# Fitting an antibody to a YokE-like PH domain

A tyrosine projects from a loop of the target, a YokE-like PH domain-containing protein from an Anaerolineae bacterium, and lodges between the two variable domains of an antibody Fv. Every structure and binding effect described here comes from computation rather than measurement.

Target sequence: MGEKLSLEKIQRELSQHLEPGETLLVCGYGAIGVKSCYIGLSDRRLLLNERTLRDESKGLEEIPLADIAEAQIKKPRLFPLDMYLAGLLMKQRRLWIRTHSGRRLEITLQKLLPVKGNETVAERIMAELQARVPGLAQSS

Starting antibody: VH: EVQLVESGGGLVQPGGSLRLSCAASGFTYSGNYTHWVRQAPGKGLEWVAAINANSGSTYYADSVKGRFTISADTSKNTAYLQMNSLRAEDTAVYYCSRVDTENQQLVWGQGTLVTVSS VL: DIQMTQSPSSLSASVGDRVTITCRASQDIIFYLAWYQQKPGKAPKLLIYSAYNLMSGVPSRFSGSRSGTDFTLTISSLQPEDFATYYCQQYLYGPPTFGQGTKVEIK

Modelled complex:
Amino acid sequence: MGEKLSLEKIQRELSQHLEPGETLLVCGYGAIGVKSCYIGLSDRRLLLNERTLRDESKGLEEIPLADIAEAQIKKPRLFPLDMYLAGLLMKQRRLWIRTHSGRRLEITLQKLLPVKGNETVAERIMAELQARVPGLAQSS
Amino acid sequence: EVQLVESGGGLVQPGGSLRLSCAASGFTYSGNYTHWVRQAPGKGLEWVAAINANSGSTYYADSVKGRFTISADTSKNTAYLQMNSLRAEDTAVYYCSRVDTENQQLVWGQGTLVTVSS
Amino acid sequence: DIQMTQSPSSLSASVGDRVTITCRASQDIIFYLAWYQQKPGKAPKLLIYSAYNLMSGVPSRFSGSRSGTDFTLTISSLQPEDFATYYCQQYLYGPPTFGQGTKVEIK
């Protein structure tokens, strides 16, 4: 029986990828498309750790802060993901990011009881990007 | 306060038609779908259809597509399920349900029984 | 359509027992899973959404968990009012689909 999902587990596993002097600022659990991911923001990069069905790492992807060109927070989609229960998910957030190379990424984040504070992760990531990324574009 | 009330169930022969109503009261947020979910006697739950009264968007389960039509009258806060070409397997209690966003709850009506019997 | 397979179909338990009900999705639905309780003659009641999140007013003895496409509803100490039929439901993909139900009966 594996370790249960928690903010502490996510923080510990993401921290294993940090370099000396690198600080993990925000972490949480989200989805990219239909893939489950541990999401982290350090003082140097965005960390994306896709999880297997057994909640094991499928590898770490990173996006250096310097490569982020635009970011915005979008409201929940009503279709097709949440048609039946959408009104319970009004605090869900879609963190959208575009890189200078043209890559586009959307991370869905919402309340999850075992991950304390997961409903605030998108806003906290946005605040850190605004503080640390010169010239960040933030249009709706 | 927040309430859904179904009506219109009854006994009908195969091939017949029936219209169900789902009257809503007390909802403050209007953007959520109203859903019909049915339950055959002694069986589990089956989603049937949904409508968003604001956008007019509608969706149907494959088992009822082409036979059932969901609609809404916003002036009466009521959704309707028009059921045509009814079959014995449509026999069920029909519930309507809708999220009450203000109170963060899923609201159900009491159900209305449709019996299709030859 | 996504198939939701519940196990067991029924179980007998005593007040105070720990009860575990399992629901397997036929494909990955992430955490978009709900649990409902239904008593005879009544509409279902939503207990848990997003695999883990208790609805307001649901006793803390109820909990949900996920391991891949296997989802579990646990009642840590069964109470007399918990004898009912329980359904899981996925809502990631249309149409939303329910499991066949698990009847929890008094032993």

Numbering runs sequentially along each chain. Antibody residues are labelled VH or VL, and all others belong to the target. The lodged tyrosine, Tyr84, hydrogen-bonds to VH Ser97 and sits in a largely hydrophobic stretch from Phe79 to Met90. Each candidate is compared with the parent sequence, the best design so far.

## The light-chain face

The first candidate combines VL Asn53 to Tyr with VL Tyr91 to Glu. The asparagine hydrogen-bonds to the backbone of Lys111 and Leu113, and the tyrosine rests on Leu85. The prediction is a far worse binder, and the parent stays. No reliable binding geometry emerges. Lost hydrogen bonds or a charge beside leucine could each be responsible.

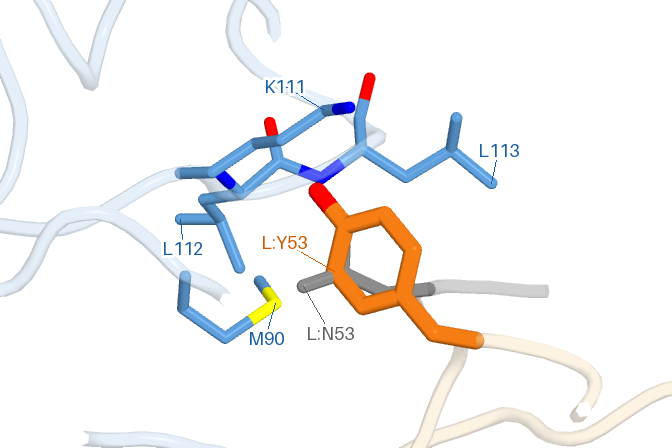
VL Asn53 to Tyr near Lys111, Leu112 and Leu113, with the old side chain gray, the new one orange and target residues blue. Here and below, any dashes link polar atoms that lie close in one sampled model; the text counts only contacts that most of the models share.

Next come VL Phe31 to Trp and VL Ser50 to Gly. The phenylalanine lies against Tyr29, Gln110 and Leu112, while the serine hydrogen-bonds to Gln110. Once both are introduced, the predicted interaction is about the same, so neither is kept. The larger ring also reaches Gly30, Ala31 and Ser36, but glycine gives up the hydrogen bond. Gain and loss may cancel.

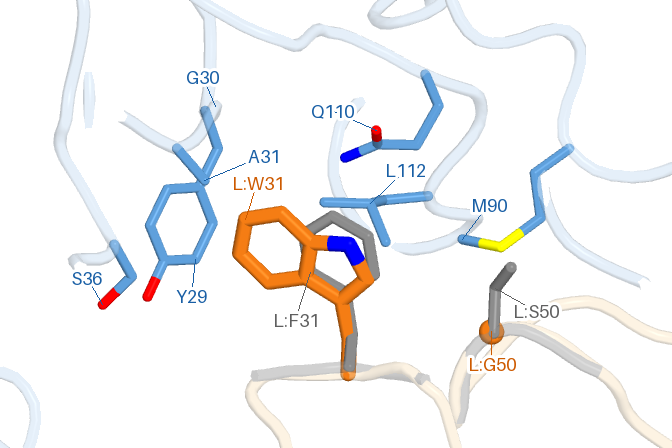
VL Phe31 to Trp and VL Ser50 to Gly, with Tyr29, Ser36, Gln110 and Leu112.

VL Tyr49 to Phe removes the hydroxyl from a framework ring that contacts Leu88 and Leu89. With this mutation, the complex is predicted to form far less readily, and the candidate is dropped. Phenylalanine only grazes Leu85, and VL Asn53 loses its packing against Lys111. The hydroxyl may help position the ring, although the contacts do not show how.

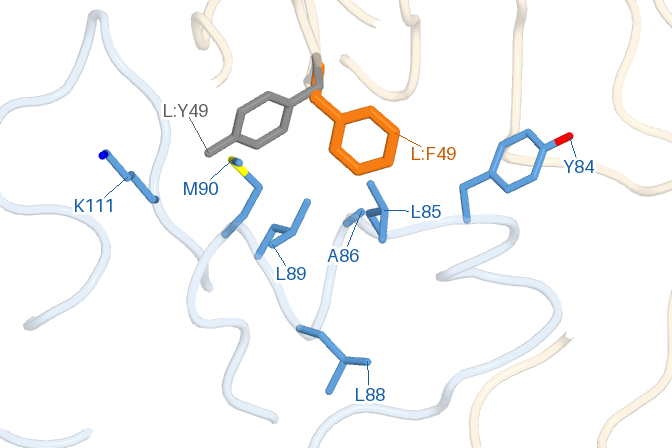
VL Tyr49 to Phe beside Leu85, Leu88 and Leu89.

VL Asn53 to Leu replaces the amide that bonds to Lys111 and Leu113 with a hydrocarbon of similar size. This candidate is expected to bind far worse and is set aside. As with tyrosine here, the model finds no dependable placement. The target's backbone probably needs a compact hydrogen-bonding partner at this spot.

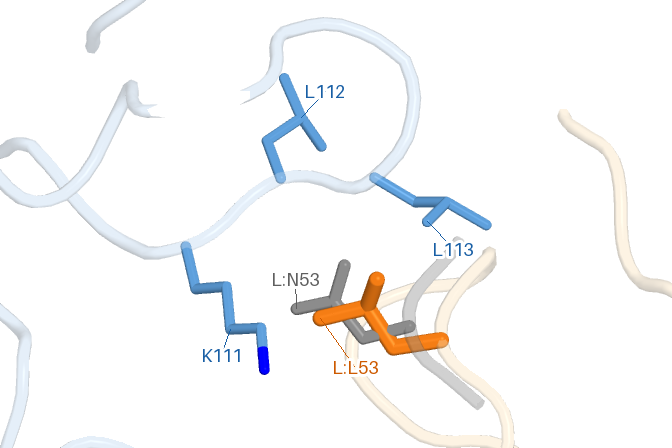
VL Asn53 to Leu next to Lys111, Leu112 and Leu113.

## Around the tyrosine loop

VH Tyr33 to Pro removes a CDR-H1 ring that leans on Phe79 and Met83. The modelled interaction strengthens, and this becomes the parent sequence. Proline makes no persistent target contact, so contacts do not explain the gain. It may relieve crowding or restrain the antibody backbone.

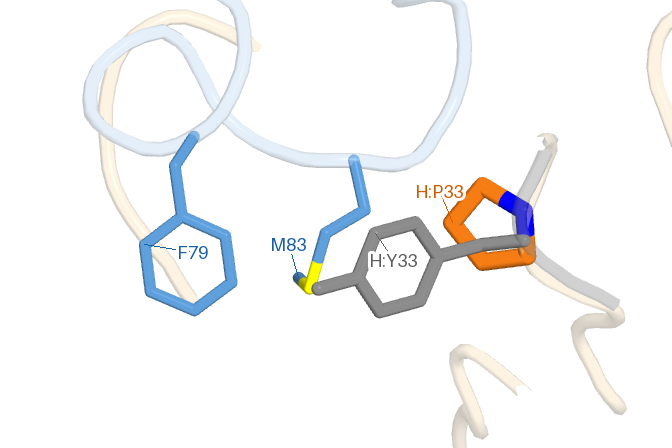
VH Tyr33 to Pro near Phe79 and Met83.

VL Tyr91 to Asp puts a short acid in place of the ring against Leu85. The complex is then expected to form far less readily, and the parent is retained. The binding geometry shifts: the new residue hydrogen-bonds to the backbone of Met83, Tyr84 and Leu85, while VH Val37 leaves Tyr84 and VH Val99 leaves Leu85 and Gly87. The new bonds apparently cannot repay the lost packing and the cost of a charge in hydrophobic surroundings, which may also apply to the earlier glutamate.

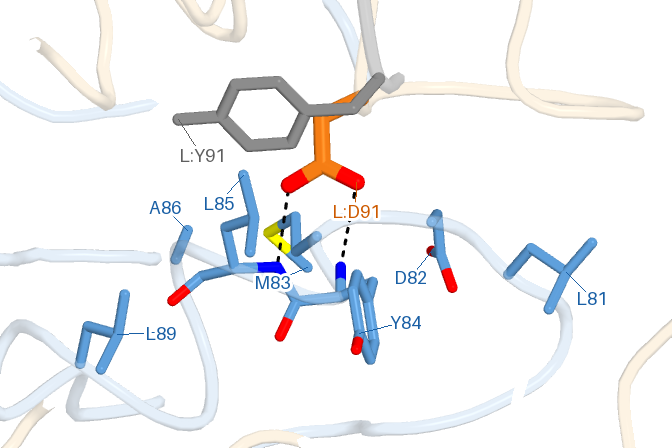
VL Tyr91 to Asp beside Met83, Tyr84 and Leu85.

Another candidate pairs VH Tyr29 to Glu with VH Ser57 to Asn. The tyrosine only brushes Met90, and the serine has no lasting contact. The change is predicted to be about neutral and is not adopted. Glutamate has no regular partner, and asparagine just reaches Phe79 and Asp82. Both positions seem too peripheral to matter much.

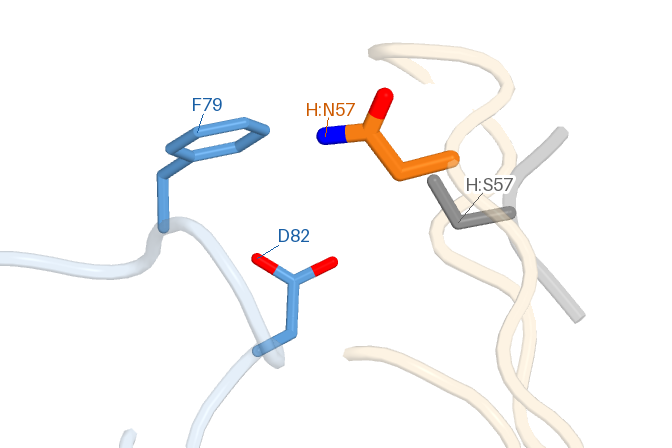
VH Ser57 to Asn near Phe79 and Asp82.

VL Phe31 to Trp returns, now with VL Tyr93 to Ser. The phenylalanine covers Tyr29, Gln110 and Leu112, whereas the tyrosine scarcely meets Val34. The computed interaction strengthens, and both mutations enter the parent sequence. Tryptophan again spreads over Gly30, Ala31 and Ser36, serine lightly touches Asp82, and VH Tyr59 gains contact with Leu81. A broad ring plausibly suits the shallow surface left by small residues, but neither mutation is tested alone.

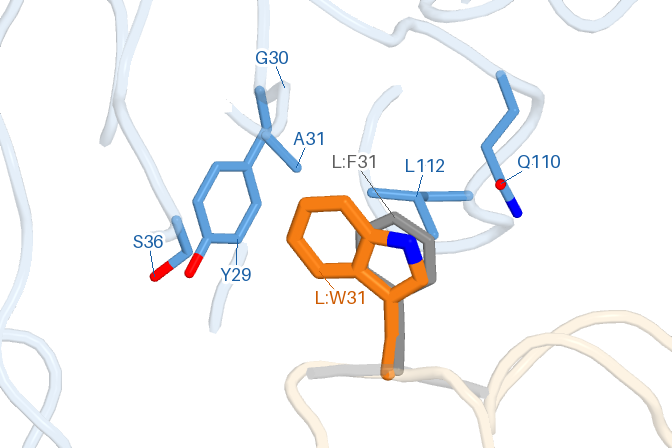
VL Phe31 to Trp against Tyr29, Gly30, Ala31, Ser36 and Leu112.

VL Gly94 to Asn adds a side chain where the antibody backbone hydrogen-bonds to Asp82. The complex is predicted to form about as readily, so glycine remains. Asparagine holds no stable contact, suggesting that the lost bond contributes little.

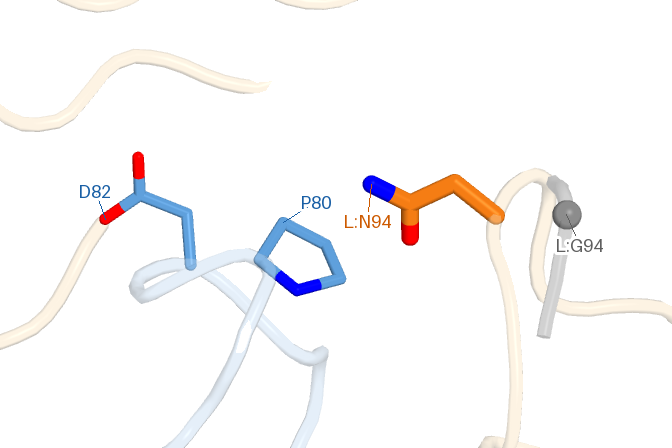
VL Gly94 to Asn near Pro80 and Asp82.

## The leucine patch and the rim

VL Tyr49 to Trp and VL Ser50 to Arg enlarge two neighbours, one against Leu88 and Leu89, the other bonded to Gln110. The result is modelled as a far worse binder and is discarded. No trustworthy complex appears. Crowding is plausible, but cannot be assigned to either residue.

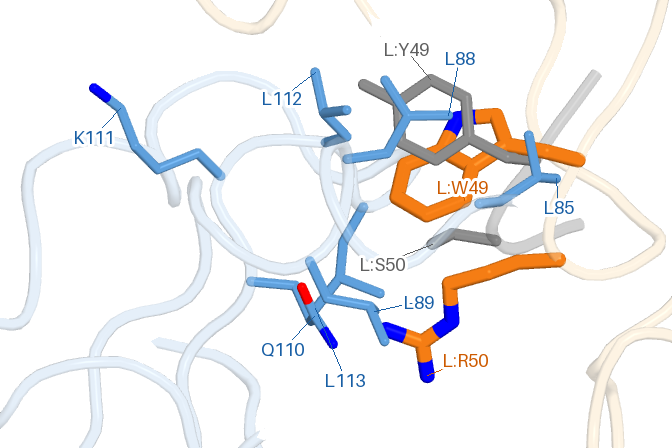
VL Tyr49 to Trp and VL Ser50 to Arg, with Leu88, Leu89 and Gln110.

VH Gln104 to Ile and VL Ile30 to Gln alter the residues resting on Leu88 and Val34, respectively. Once they are introduced, the predicted interaction weakens, and the parent stands. The new isoleucine hardly reaches Leu88, while the new glutamine bonds to the backbone of Gly33 and Val34. Polar contacts may be a poor exchange for packing here, though the two effects are not separable.

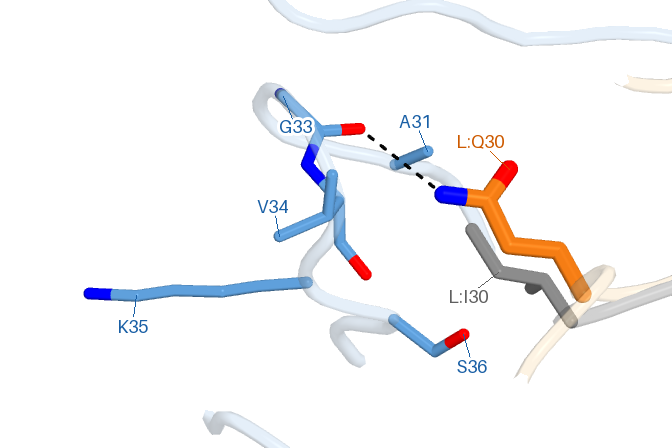
VL Ile30 to Gln beside Gly33 and Val34.

VH Val99 to Ala trims a side chain touching Leu85, Gly87 and Leu88, while VL Ile30 to Thr shortens the one on Val34. The complex is expected to form far less readily, and both are rejected. Alanine no longer reaches Leu85, although threonine still meets Val34. A gap beside Leu85 is one possible cause, and reduced hydrophobicity at VL 30 is another.

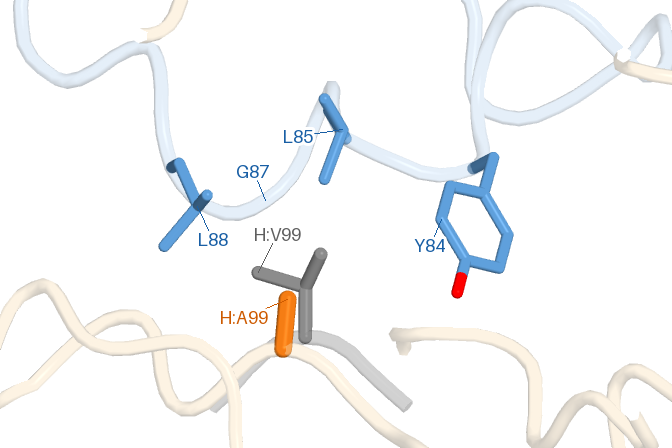
VH Val99 to Ala near Leu85, Gly87 and Leu88.

VH Tyr59 to Lys and VL Asp28 to Asn change residues lying against Leu81 and Leu53, respectively. The prediction is a better binder, which becomes the parent sequence. Both contacts survive, while lysine adds a salt bridge to Asp82 and asparagine a hydrogen bond to the Val34 backbone. Adding polar bonds without surrendering packing probably helps, though the credit cannot be divided.

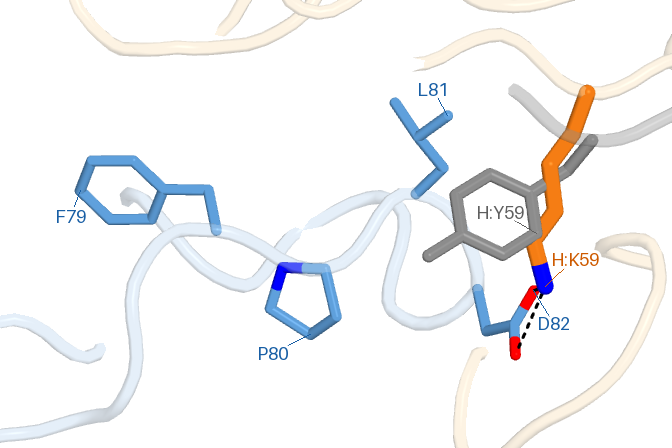
VH Tyr59 to Lys beside Leu81 and Asp82.

VL Tyr32 to Glu and VL Tyr49 to Ile remove two rings. The former contacts Met83 and Leu89 and hydrogen-bonds to Gln92, and the latter covers Leu88 and Leu89. The modelled interaction weakens greatly, leaving the parent in place. Glutamate merely skims Gln92 and Gln110, and isoleucine skims Leu85. VL Tyr52 and VL Asn53 also lose packing, suggesting a wider loosening of the light-chain face.

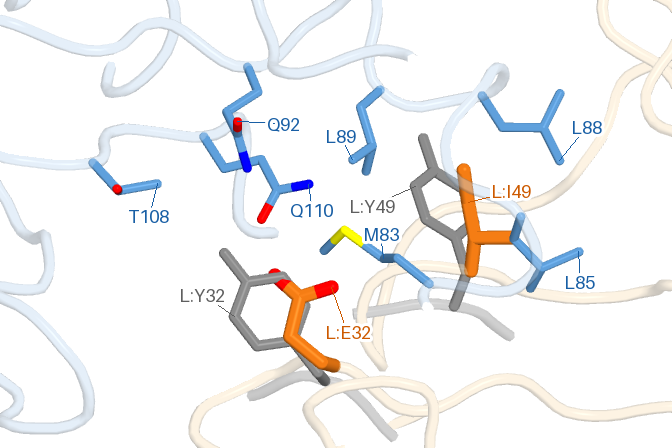
VL Tyr49 to Ile and VL Tyr32 to Glu, with Met83, Leu88, Leu89 and Gln92.

## The whole interface

The best design carries VH Pro33 and Lys59 together with VL Asn28, Trp31 and Ser93. It is predicted to bind far better than the starting antibody, with a confidently modelled interface.

Final antibody: VH: EVQLVESGGGLVQPGGSLRLSCAASGFTYSGNPTHWVRQAPGKGLEWVAAINANSGSTKYADSVKGRFTISADTSKNTAYLQMNSLRAEDTAVYYCSRVDTENQQLVWGQGTLVTVSS VL: DIQMTQSPSSLSASVGDRVTITCRASQNIIWYLAWYQQKPGKAPKLLIYSAYNLMSGVPSRFSGSRSGTDFTLTISSLQPEDFATYYCQQYLSGPPTFGQGTKVEIK

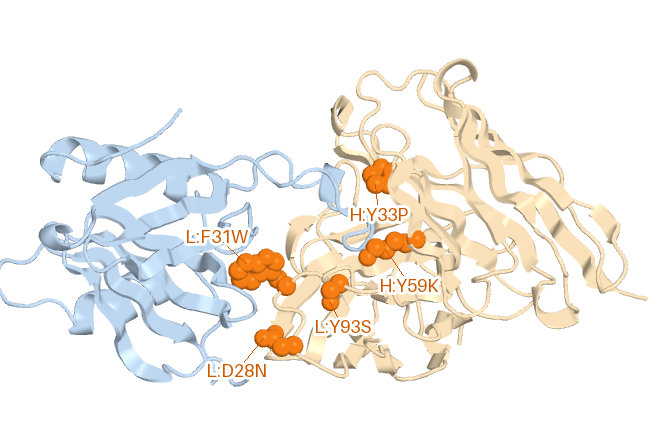
The final complex, with the target pale blue, the antibody pale orange and side chains that differ from the start as orange spheres.

The predictions favor a snug, uncharged pocket for the target's central loop. VH His35 and Ser97 and VL Gln89 and Pro96 surround Tyr84, while VL Tyr91 and VH Val99 cover Leu85. Leu88 and Leu89 are best met by tyrosine at VL 49, where even phenylalanine fares poorly, with VL Tyr32 alongside. The backbone of Lys111 and Leu113 calls for the amide of VL Asn53, and VL Ser50 supplies a small partner for Gln110.

Toward the rim, the favored combination has proline at VH 33, a broad aromatic at VL 31 with serine at VL 93, isoleucine at VL 30, an amide at VL 28 and a positive charge at VH 59 facing Asp82. The predictions argue against acids at VL 91, added bulk at VL 49 and 50 together, and hydrogen bonds gained at the expense of hydrophobic packing.